Client: The target is a NUDIX domain-containing protein from Staphylococcus: MQKTNLIPIFDRNFKNILMCKRINPPFKNMYNLIGGKVEESESLKSSVYREMLEEISLTCDDVILHPIMDITYYQDKQQIYVYSGILNKNYIPPANYEQSLYWIDLQSNFNDLDIFAGNGNLYHILKQSSYILKGV

The starting binder is a nanobody: EVQLVESGGGVVQPGGSLRLSCAASGFTFSNPVMSWVRQAPGKGPEWVSSVNRRGSNTDYADSVKGRFTISRDNSKNTLYLQMNSLRPEDTALYYCAKDKGFINDWTRSSQGTLVTVSS

This is the structural model for those sequences.
């Protein structure tokens, strides 16, 4: 099983979710969550803070990430670990050579599979993240 | 498990046409973006075309625009590539590929179908 992480990050007002737009085929302009591969030598917690620093230049001083859920896709031999948090500051996404970052309104239709990645699971992940984060 | 089986390749003269098919199983075919990727001898993989889940939105590499048409039949779990006005530079092993959702990557078979365009 390849281990990967996904990192839903909400703005400080809990109204928007940070997403990246695909810049390479297939289908440029679809929105996805940040995340990446978990290295064999690192913990899940270490991996999510590393990916957050690499992709969006944020650290644990800017957001505390909480474990939310794990998802197994047996057909793709993938295990996904979801960690999520709420920013403690206003954040303007920096220019990035690899992908463009955007704040997406949480009232958006996340079941629109022509716009959002995740093959139908994005809405559920955001709902679970919101539920857990409100209880901390 | 994901299974993708390509067919329809062959030897064709420049200017000819071929239609590739990809039979899919082991997942809900109507959910992911599906793609064609090709690999010419001694070269890395090159994305060719993609189609959204409903078949209503398509995208193409510049090198094939106007000559190739991607389509899918969700009732038959089959992806297609109609290739017209074929050129020698289209010679490659062609693979169909399934988008992995959150991972910016794809799943493909190891086999592919060979297209050879030669005079």
């Amino acid at each position: 099983m390849q281990k990967t992480n996904l990192i839903p990050i909400f703005d400080r007002n809990f109204k928007n979710i940070l997403m990246c737009k695909r810049i390479n085929p297939p289908f440029k302009n679809m929105y996805n969550l940040i995340g990446g591969k978990v290295e064999e030598s690192e913990s899940l917690k270490s991996s999510v803070y590393r990916e957050m620093l690499e992709e969006i230049s944020l650290t644990c001083d800017d957001v505390i990430l909480h474990p939310i859920m794990d998802i197994t896709y047996y057909q793709d031999k993938q295990q996904i670990y979801v960690y999520s948090g709420i920013l403690n500051k206003n954040y303007i996404p920096p220019a990035n050579y690899e992908q463009s970052l955007y704040w997406i309104d949480l009232q958006s239709n996340f079941n629109d599979l022509d716009i959002f990645a995740g093959n139908g699971n994005l809405y559920h992940i955001l709902k679970q993240s919101s539920y857990i984060l409100k209880g901390v | 498990e994901v299974q993708l089986v390509e067919s329809g390749g062959g030897v064709v003269q420049p200017g000819g046409s071929l239609r590739l098919s990809c039979a899919a199983s082991g997942f809900t075919f109507s959910n992911p973006v599906m793609s064609w990727v090709r690999q010419a001898p001694g070269k890395g993989p090159e994305w060719v075309s993609s189609v959204n889940r409903r078949g209503s939105n398509t995208d193409y590499a510049d090198s094939v625009k106007g000559r190739f048409t991607i389509s899918r039949d969700n009732s038959k779990n089959t992806l297609y590539l109609q290739m017209n006005s074929l050129r020698p530079e289209d010679t490659a092993l062609y693979y169909c590929a399934k988008d992995k959702g959150f991972i910016n990557d794809w799943t493909r078979s190891s086999q592919g179908t060979l297209v050879t365009v030669s005079s």

How does it sit?

Consultant: All structures and binding outcomes here are computed, not measured. With each chain numbered sequentially, the binder's Phe102 lies among the target's Leu6, Ile80, Leu122 and Ile125. Binder residues 33, 50, 52 and 57 gather around target Phe27. The binder's Arg54, Lys98 and Asp99 form salt bridges with the target's Asp114, Asp76 and Arg22, respectively. This design is our reference until a variant outranks it.

Client: Take binder asparagine 31 to tyrosine. The asparagine grazes target Leu113 and Asn119. Would you keep this variant or drop it?

Consultant: Either way; predicted binding hardly shifts, so the reference stays. Tyr31 only brushes target Asn119, so the ring probably adds little.

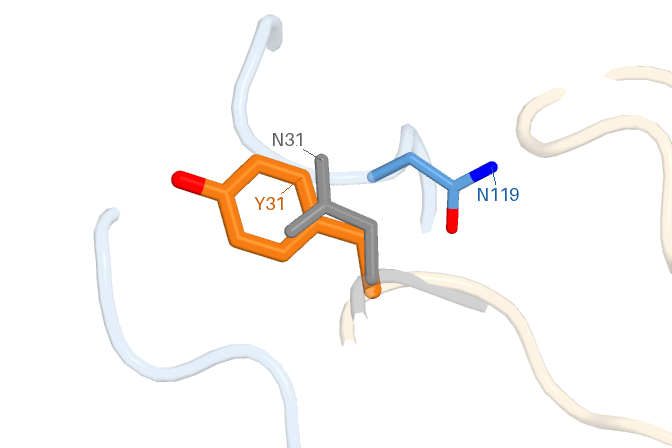
Asparagine 31 to tyrosine beside target Asn119, with the old side chain gray, the new one orange and target residues blue. Throughout, dashed lines are the polar contacts of just the one model drawn; a bond that most other predictions lack is treated as absent in the text.

Client: Do valine 33 to leucine and aspartate 99 to glutamine strengthen the hold? Val33 rests on target Phe27, and Asp99 pairs with target Arg22.

Consultant: No, modelled binding stays roughly where it was. Leu33 merely skims target Pro26, while Gln99 gives up the salt bridge and lies against target Phe27. Gains and losses may cancel.

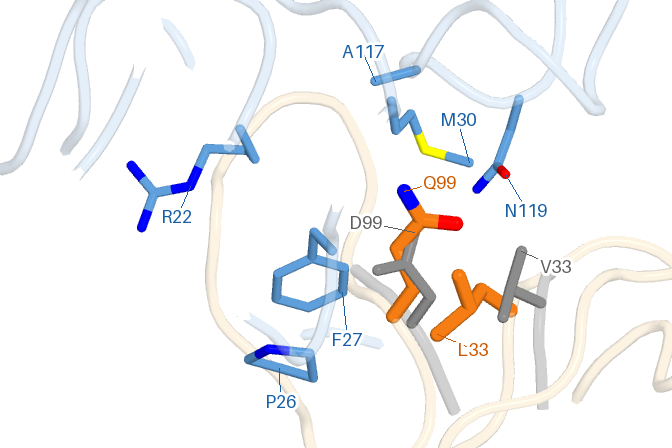
Valine 33 to leucine and aspartate 99 to glutamine, with target Arg22, Pro26 and Phe27.

Client: Would asparagine 31 to tyrosine plus aspartate 59 to tryptophan hold more firmly? Asn31 has those faint contacts, and Asp59 just reaches target Phe27.

Consultant: No, about as firmly as before, by prediction. Tyr31 stays peripheral, and Trp59 only grazes target Pro26 and Lys28. The binder's Asp99 also loses its salt bridge, which suggests that pairing is dispensable.

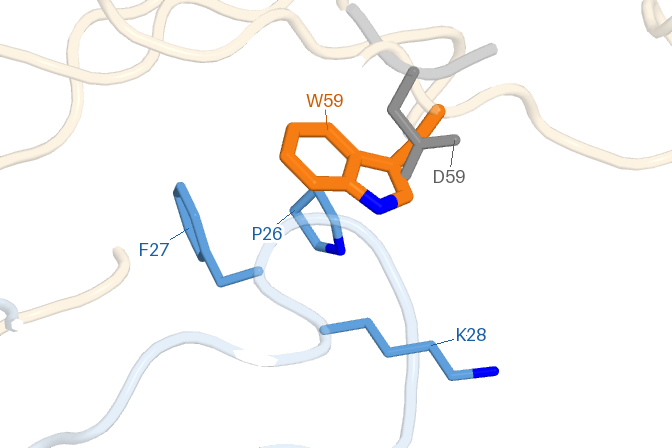
Aspartate 59 to tryptophan, with target Pro26, Phe27 and Lys28.

Client: Do glycine 101 to alanine and phenylalanine 102 to valine reduce binding? The glycine backbone hydrogen-bonds to target Arg22, and the ring sits among the target's leucines and isoleucines.

Consultant: Yes, they reduce predicted binding. The variant has no reliable placement, so its contacts can't be read. Valine may be too small for that hydrophobic pocket, or alanine may crowd the loop; the pair doesn't separate these.

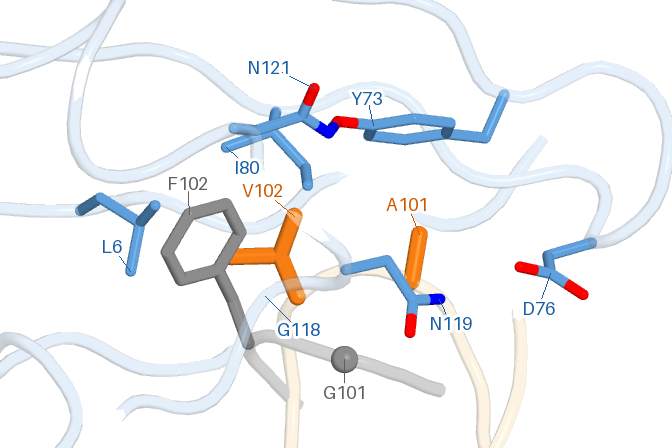
Glycine 101 to alanine and phenylalanine 102 to valine, with target Leu6, Ile80 and Gly118.

Client: Would you keep asparagine 57 to methionine with lysine 98 to asparagine? Asn57 touches target Phe27, and Lys98 pairs with target Asp76.

Consultant: Either way; computed binding is much the same. Met57 spreads across target Phe27, Met30 and Asp114, while Asn98 makes no lasting contact. The wider packing may offset the lost salt bridge.

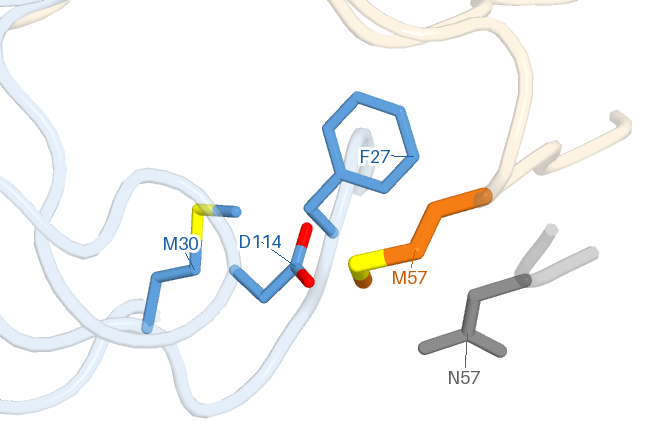
Asparagine 57 to methionine, with target Phe27, Met30 and Asp114.

Client: Do asparagine 52 to valine and threonine 58 to isoleucine strengthen binding? Asn52 touches target Phe27 and hydrogen-bonds to target Asp114; Thr58 hardly reaches that same ring.

Consultant: No, the prediction stays about level, and the start remains the reference. Val52 lies against target Met30 and Asp114, and Ile58 has no stable partner. New backbone hydrogen bonds from binder Arg53 and Arg54 to target Asp114 may replace the asparagine's.

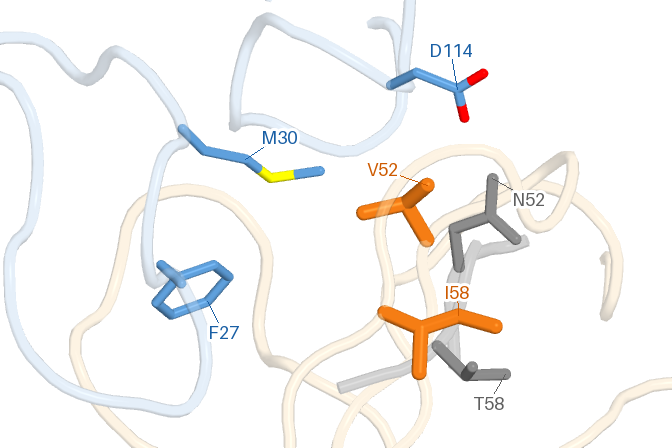
Asparagine 52 to valine and threonine 58 to isoleucine, with target Phe27, Met30 and Asp114.

Client: With valine 33 to glutamine and aspartate 99 to tyrosine, would the binder hold more firmly? The old residues again meet target Phe27 and Arg22.

Consultant: Yes, more firmly in the prediction, and this becomes the reference. Both new side chains rest on target Phe27, and Tyr99 hydrogen-bonds to target Asn32. Binder Gly101 trades its bond to target Arg22 for one to the backbone of target Gly118. Tyrosine plausibly suits a spot offering both an aromatic neighbour and a polar partner, though neither mutation is tested alone.

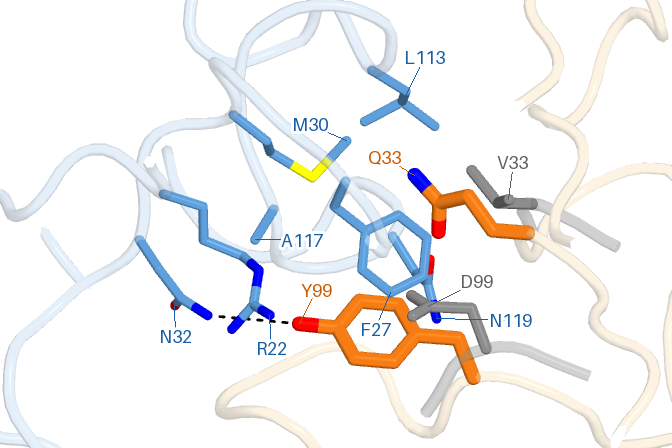
Valine 33 to glutamine and aspartate 99 to tyrosine, with target Arg22, Phe27 and Asn32.

Client: Do aspartate 59 to methionine and tyrosine 99 to aspartate reduce binding? Asp59 now touches target Pro25, and Tyr99 engages target Phe27 and Asn32.

Consultant: Yes, expected binding falls. Met59 lies on target Lys28. Asp99 still touches target Phe27 but misses Asn32, and binder Gly101 returns to its earlier partner. Losing the tyrosine is a likely cause, although Met59 could contribute.

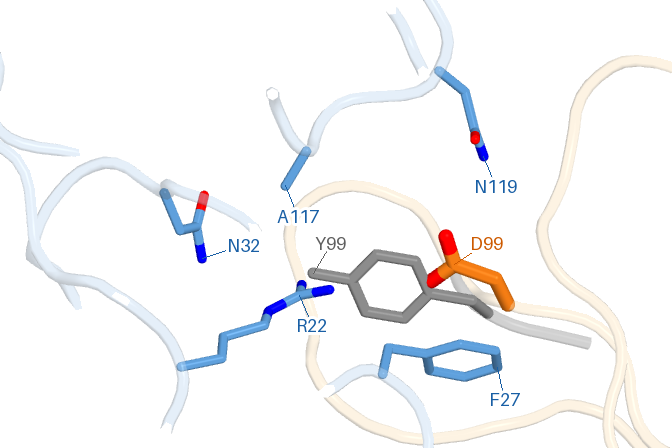
Tyrosine 99 to aspartate, with target Arg22, Phe27 and Asn32.

Client: Keep or drop arginine 53 to histidine with tryptophan 106 to tyrosine? Arg53 leans on target Leu113, and Trp106 on target Pro26 and Phe27.

Consultant: Either way; predicted binding barely moves, so the reference stands. His53 adds packing and a hydrogen bond with target Asp114, and Tyr106 keeps the tryptophan's partners. Binder Tyr99 loses its bond to target Asn32, possibly offsetting the gain.

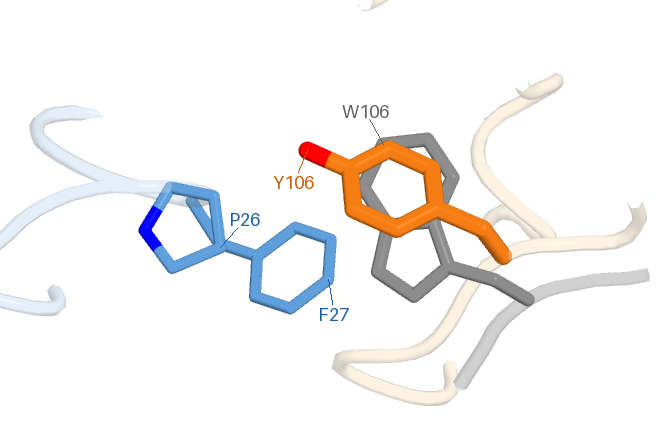
Tryptophan 106 to tyrosine, with target Pro26 and Phe27.

Client: Does phenylalanine 102 to arginine strengthen the hold? The ring contacts target Leu6, Ile80, Gly118 and Ile125.

Consultant: No, predicted binding gets far weaker, and no dependable bound arrangement emerges. Burying a charge among hydrophobic side chains is costly, which probably explains it.

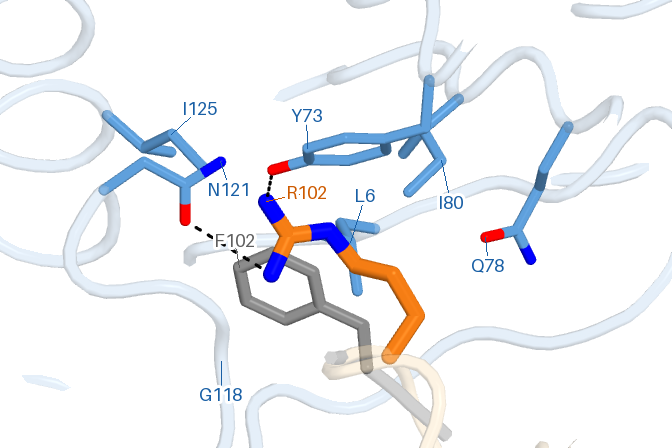
Phenylalanine 102 to arginine, with target Leu6, Ile80, Gly118 and Ile125.

Client: Would aspartate 105 to tyrosine give a firmer hold? The aspartate hydrogen-bonds to target Gln2 and forms a salt bridge with target Lys37.

Consultant: No, the modelled hold is less firm. Tyr105 touches both residues and keeps the hydrogen bond, but a neutral ring cannot form the salt bridge. That loss may be responsible, along with binder Gln33 and Trp47 slipping off target Phe27 and Pro26.

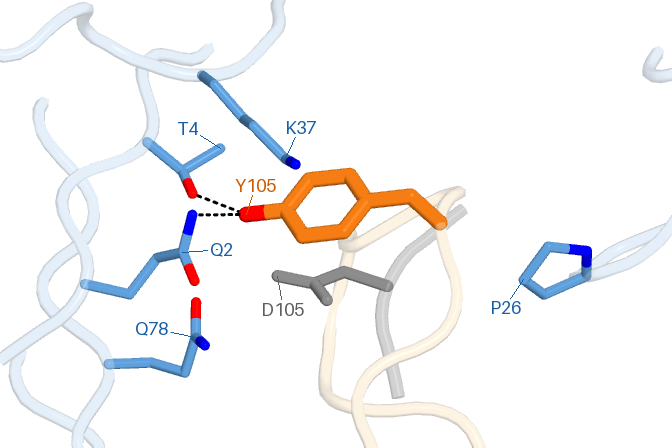
Aspartate 105 to tyrosine, with target Gln2 and Lys37.

Client: Does asparagine 31 to isoleucine reduce binding? The asparagine only brushes target Asn119.

Consultant: No, it increases predicted binding, and Ile31 joins the reference. It nestles against target Asn119, which also gains hydrogen bonds from the backbones of binder Tyr99 and Lys100. A compact, branched side chain seems to fit where tyrosine made only glancing contact, though tyrosine was tried on an earlier reference.

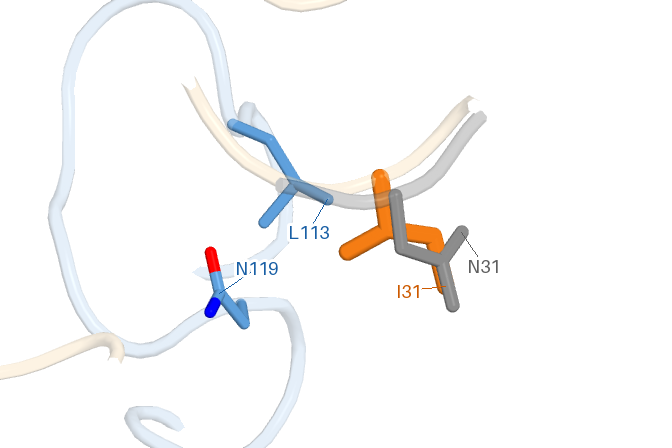
Asparagine 31 to isoleucine, with target Leu113 and Asn119.

Client: Would you keep arginine 53 to histidine on its own? The arginine still leans on target Leu113.

Consultant: Keep it; computed binding improves, making this the reference. His53 lies against both Leu113 and Asp114 of the target, and that broader contact probably helps. Its earlier pairing with Tyr106 was neutral, so that mutation may have masked the benefit, or the benefit may depend on binder Ile31.

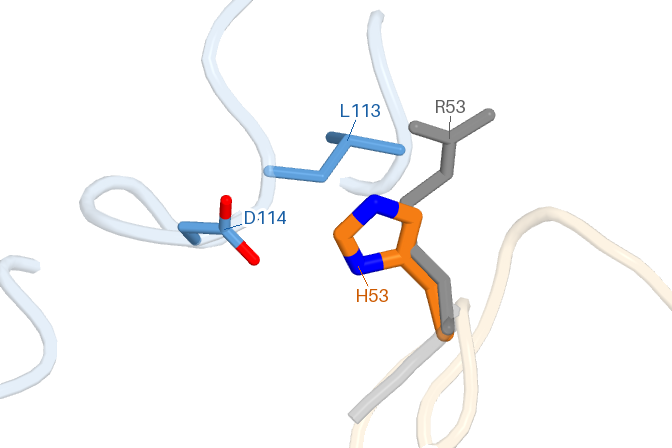
Arginine 53 to histidine, with target Leu113 and Asp114.

Client: Do tyrosine 99 to methionine and glycine 101 to serine strengthen binding? Tyr99 engages target Phe27, Asn32 and Asn119, while Gly101 bonds backbone to backbone with target Gly118.

Consultant: No, binding is predicted to weaken. Met99 only skims target Phe27 and Asn119. Ser101 touches target Tyr73 and Gly118 and hydrogen-bonds to target Gln78 and Asn119, but the glycine's backbone bond is gone. Either mutation could account for the drop.

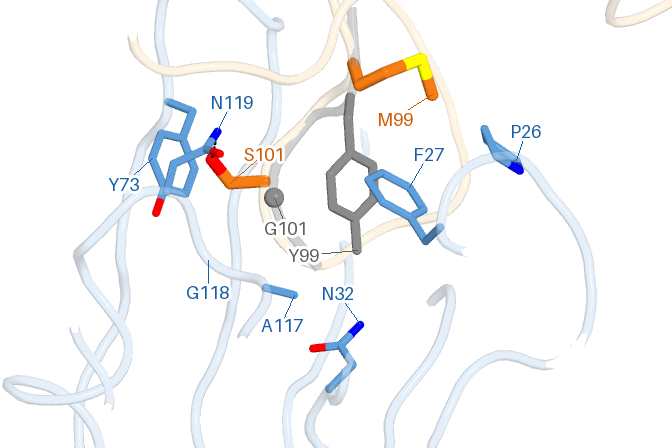
Tyrosine 99 to methionine and glycine 101 to serine, with target Phe27, Asn32, Tyr73 and Gly118.

Client: Would glycine 101 to proline hold more firmly? It changes that same partner of target Gly118.

Consultant: No, less firmly, by prediction. Pro101 presses on target Tyr73, Gly118 and Asn119, and its backbone bonds to target Gln78. The bond to target Gly118 disappears, as do binder Tyr99's hydrogen bonds. Proline is rigid and lacks a backbone NH, so it likely reseats the loop.

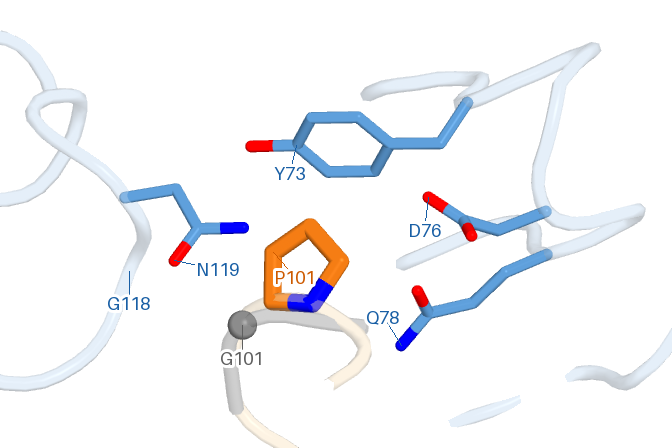
Glycine 101 to proline, with target Tyr73, Gln78, Gly118 and Asn119.

Client: Does glycine 101 to asparagine reduce binding? Again, the glycine bonds to target Gly118.

Consultant: Yes, predicted binding falls sharply. Asn101 touches target Tyr73 and hydrogen-bonds to target Asp76, Gln78 and Asn119, yet the glycine's bond and those of binder Tyr99 are lost. A side chain here apparently displaces the loop at a cost that new contacts don't repay. The contacts don't explain why asparagine fares worse than proline.

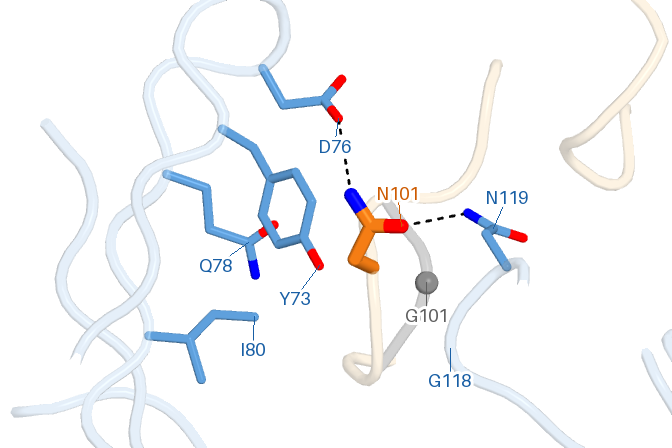
Glycine 101 to asparagine, with target Tyr73, Asp76, Gln78 and Asn119.

Client: Which design ranks highest overall?

Consultant: The one carrying Ile31, Gln33, His53 and Tyr99: EVQLVESGGGVVQPGGSLRLSCAASGFTFSIPQMSWVRQAPGKGPEWVSSVNHRGSNTDYADSVKGRFTISRDNSKNTLYLQMNSLRPEDTALYYCAKYKGFINDWTRSSQGTLVTVSS

Its predicted binding is far better than the start's, and its interface is modelled with confidence.

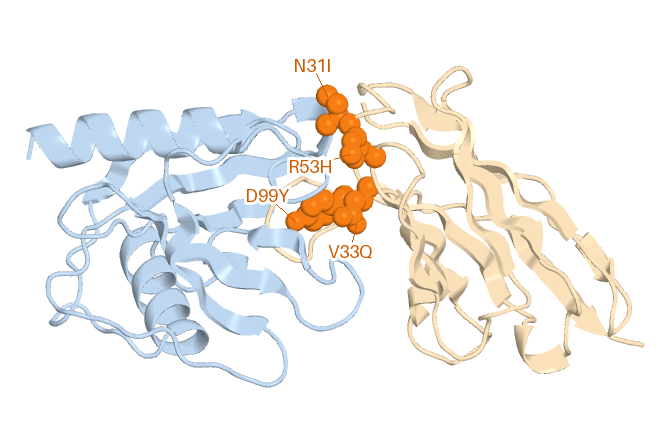
The whole final complex, with the target pale blue, the binder pale orange and side chains that differ from the start as orange spheres.

Client: So what does this target want from a binder?

Consultant: The predictions favor a hydrophobic ring, Phe102, in the pocket lined by target Leu6, Ile80 and Ile125, preceded by Gly101, whose backbone meets target Gly118. They favor Tyr99, alongside Gln33, against target Phe27, with the tyrosine bonding to target Asn32, and an acidic residue at 105 facing target Lys37. Closer packing also helps: Ile31 on target Asn119, and His53 on target Leu113 and Asp114.

Binder positions 52, 57, 58, 98 and 106 appear more tolerant, though they were changed only in pairs. The predictions argue against arginine at 102, replacing the glycine at 101, and swapping the charge at 105 for a ring. Extra contacts seem to count for little when they disturb how that loop sits.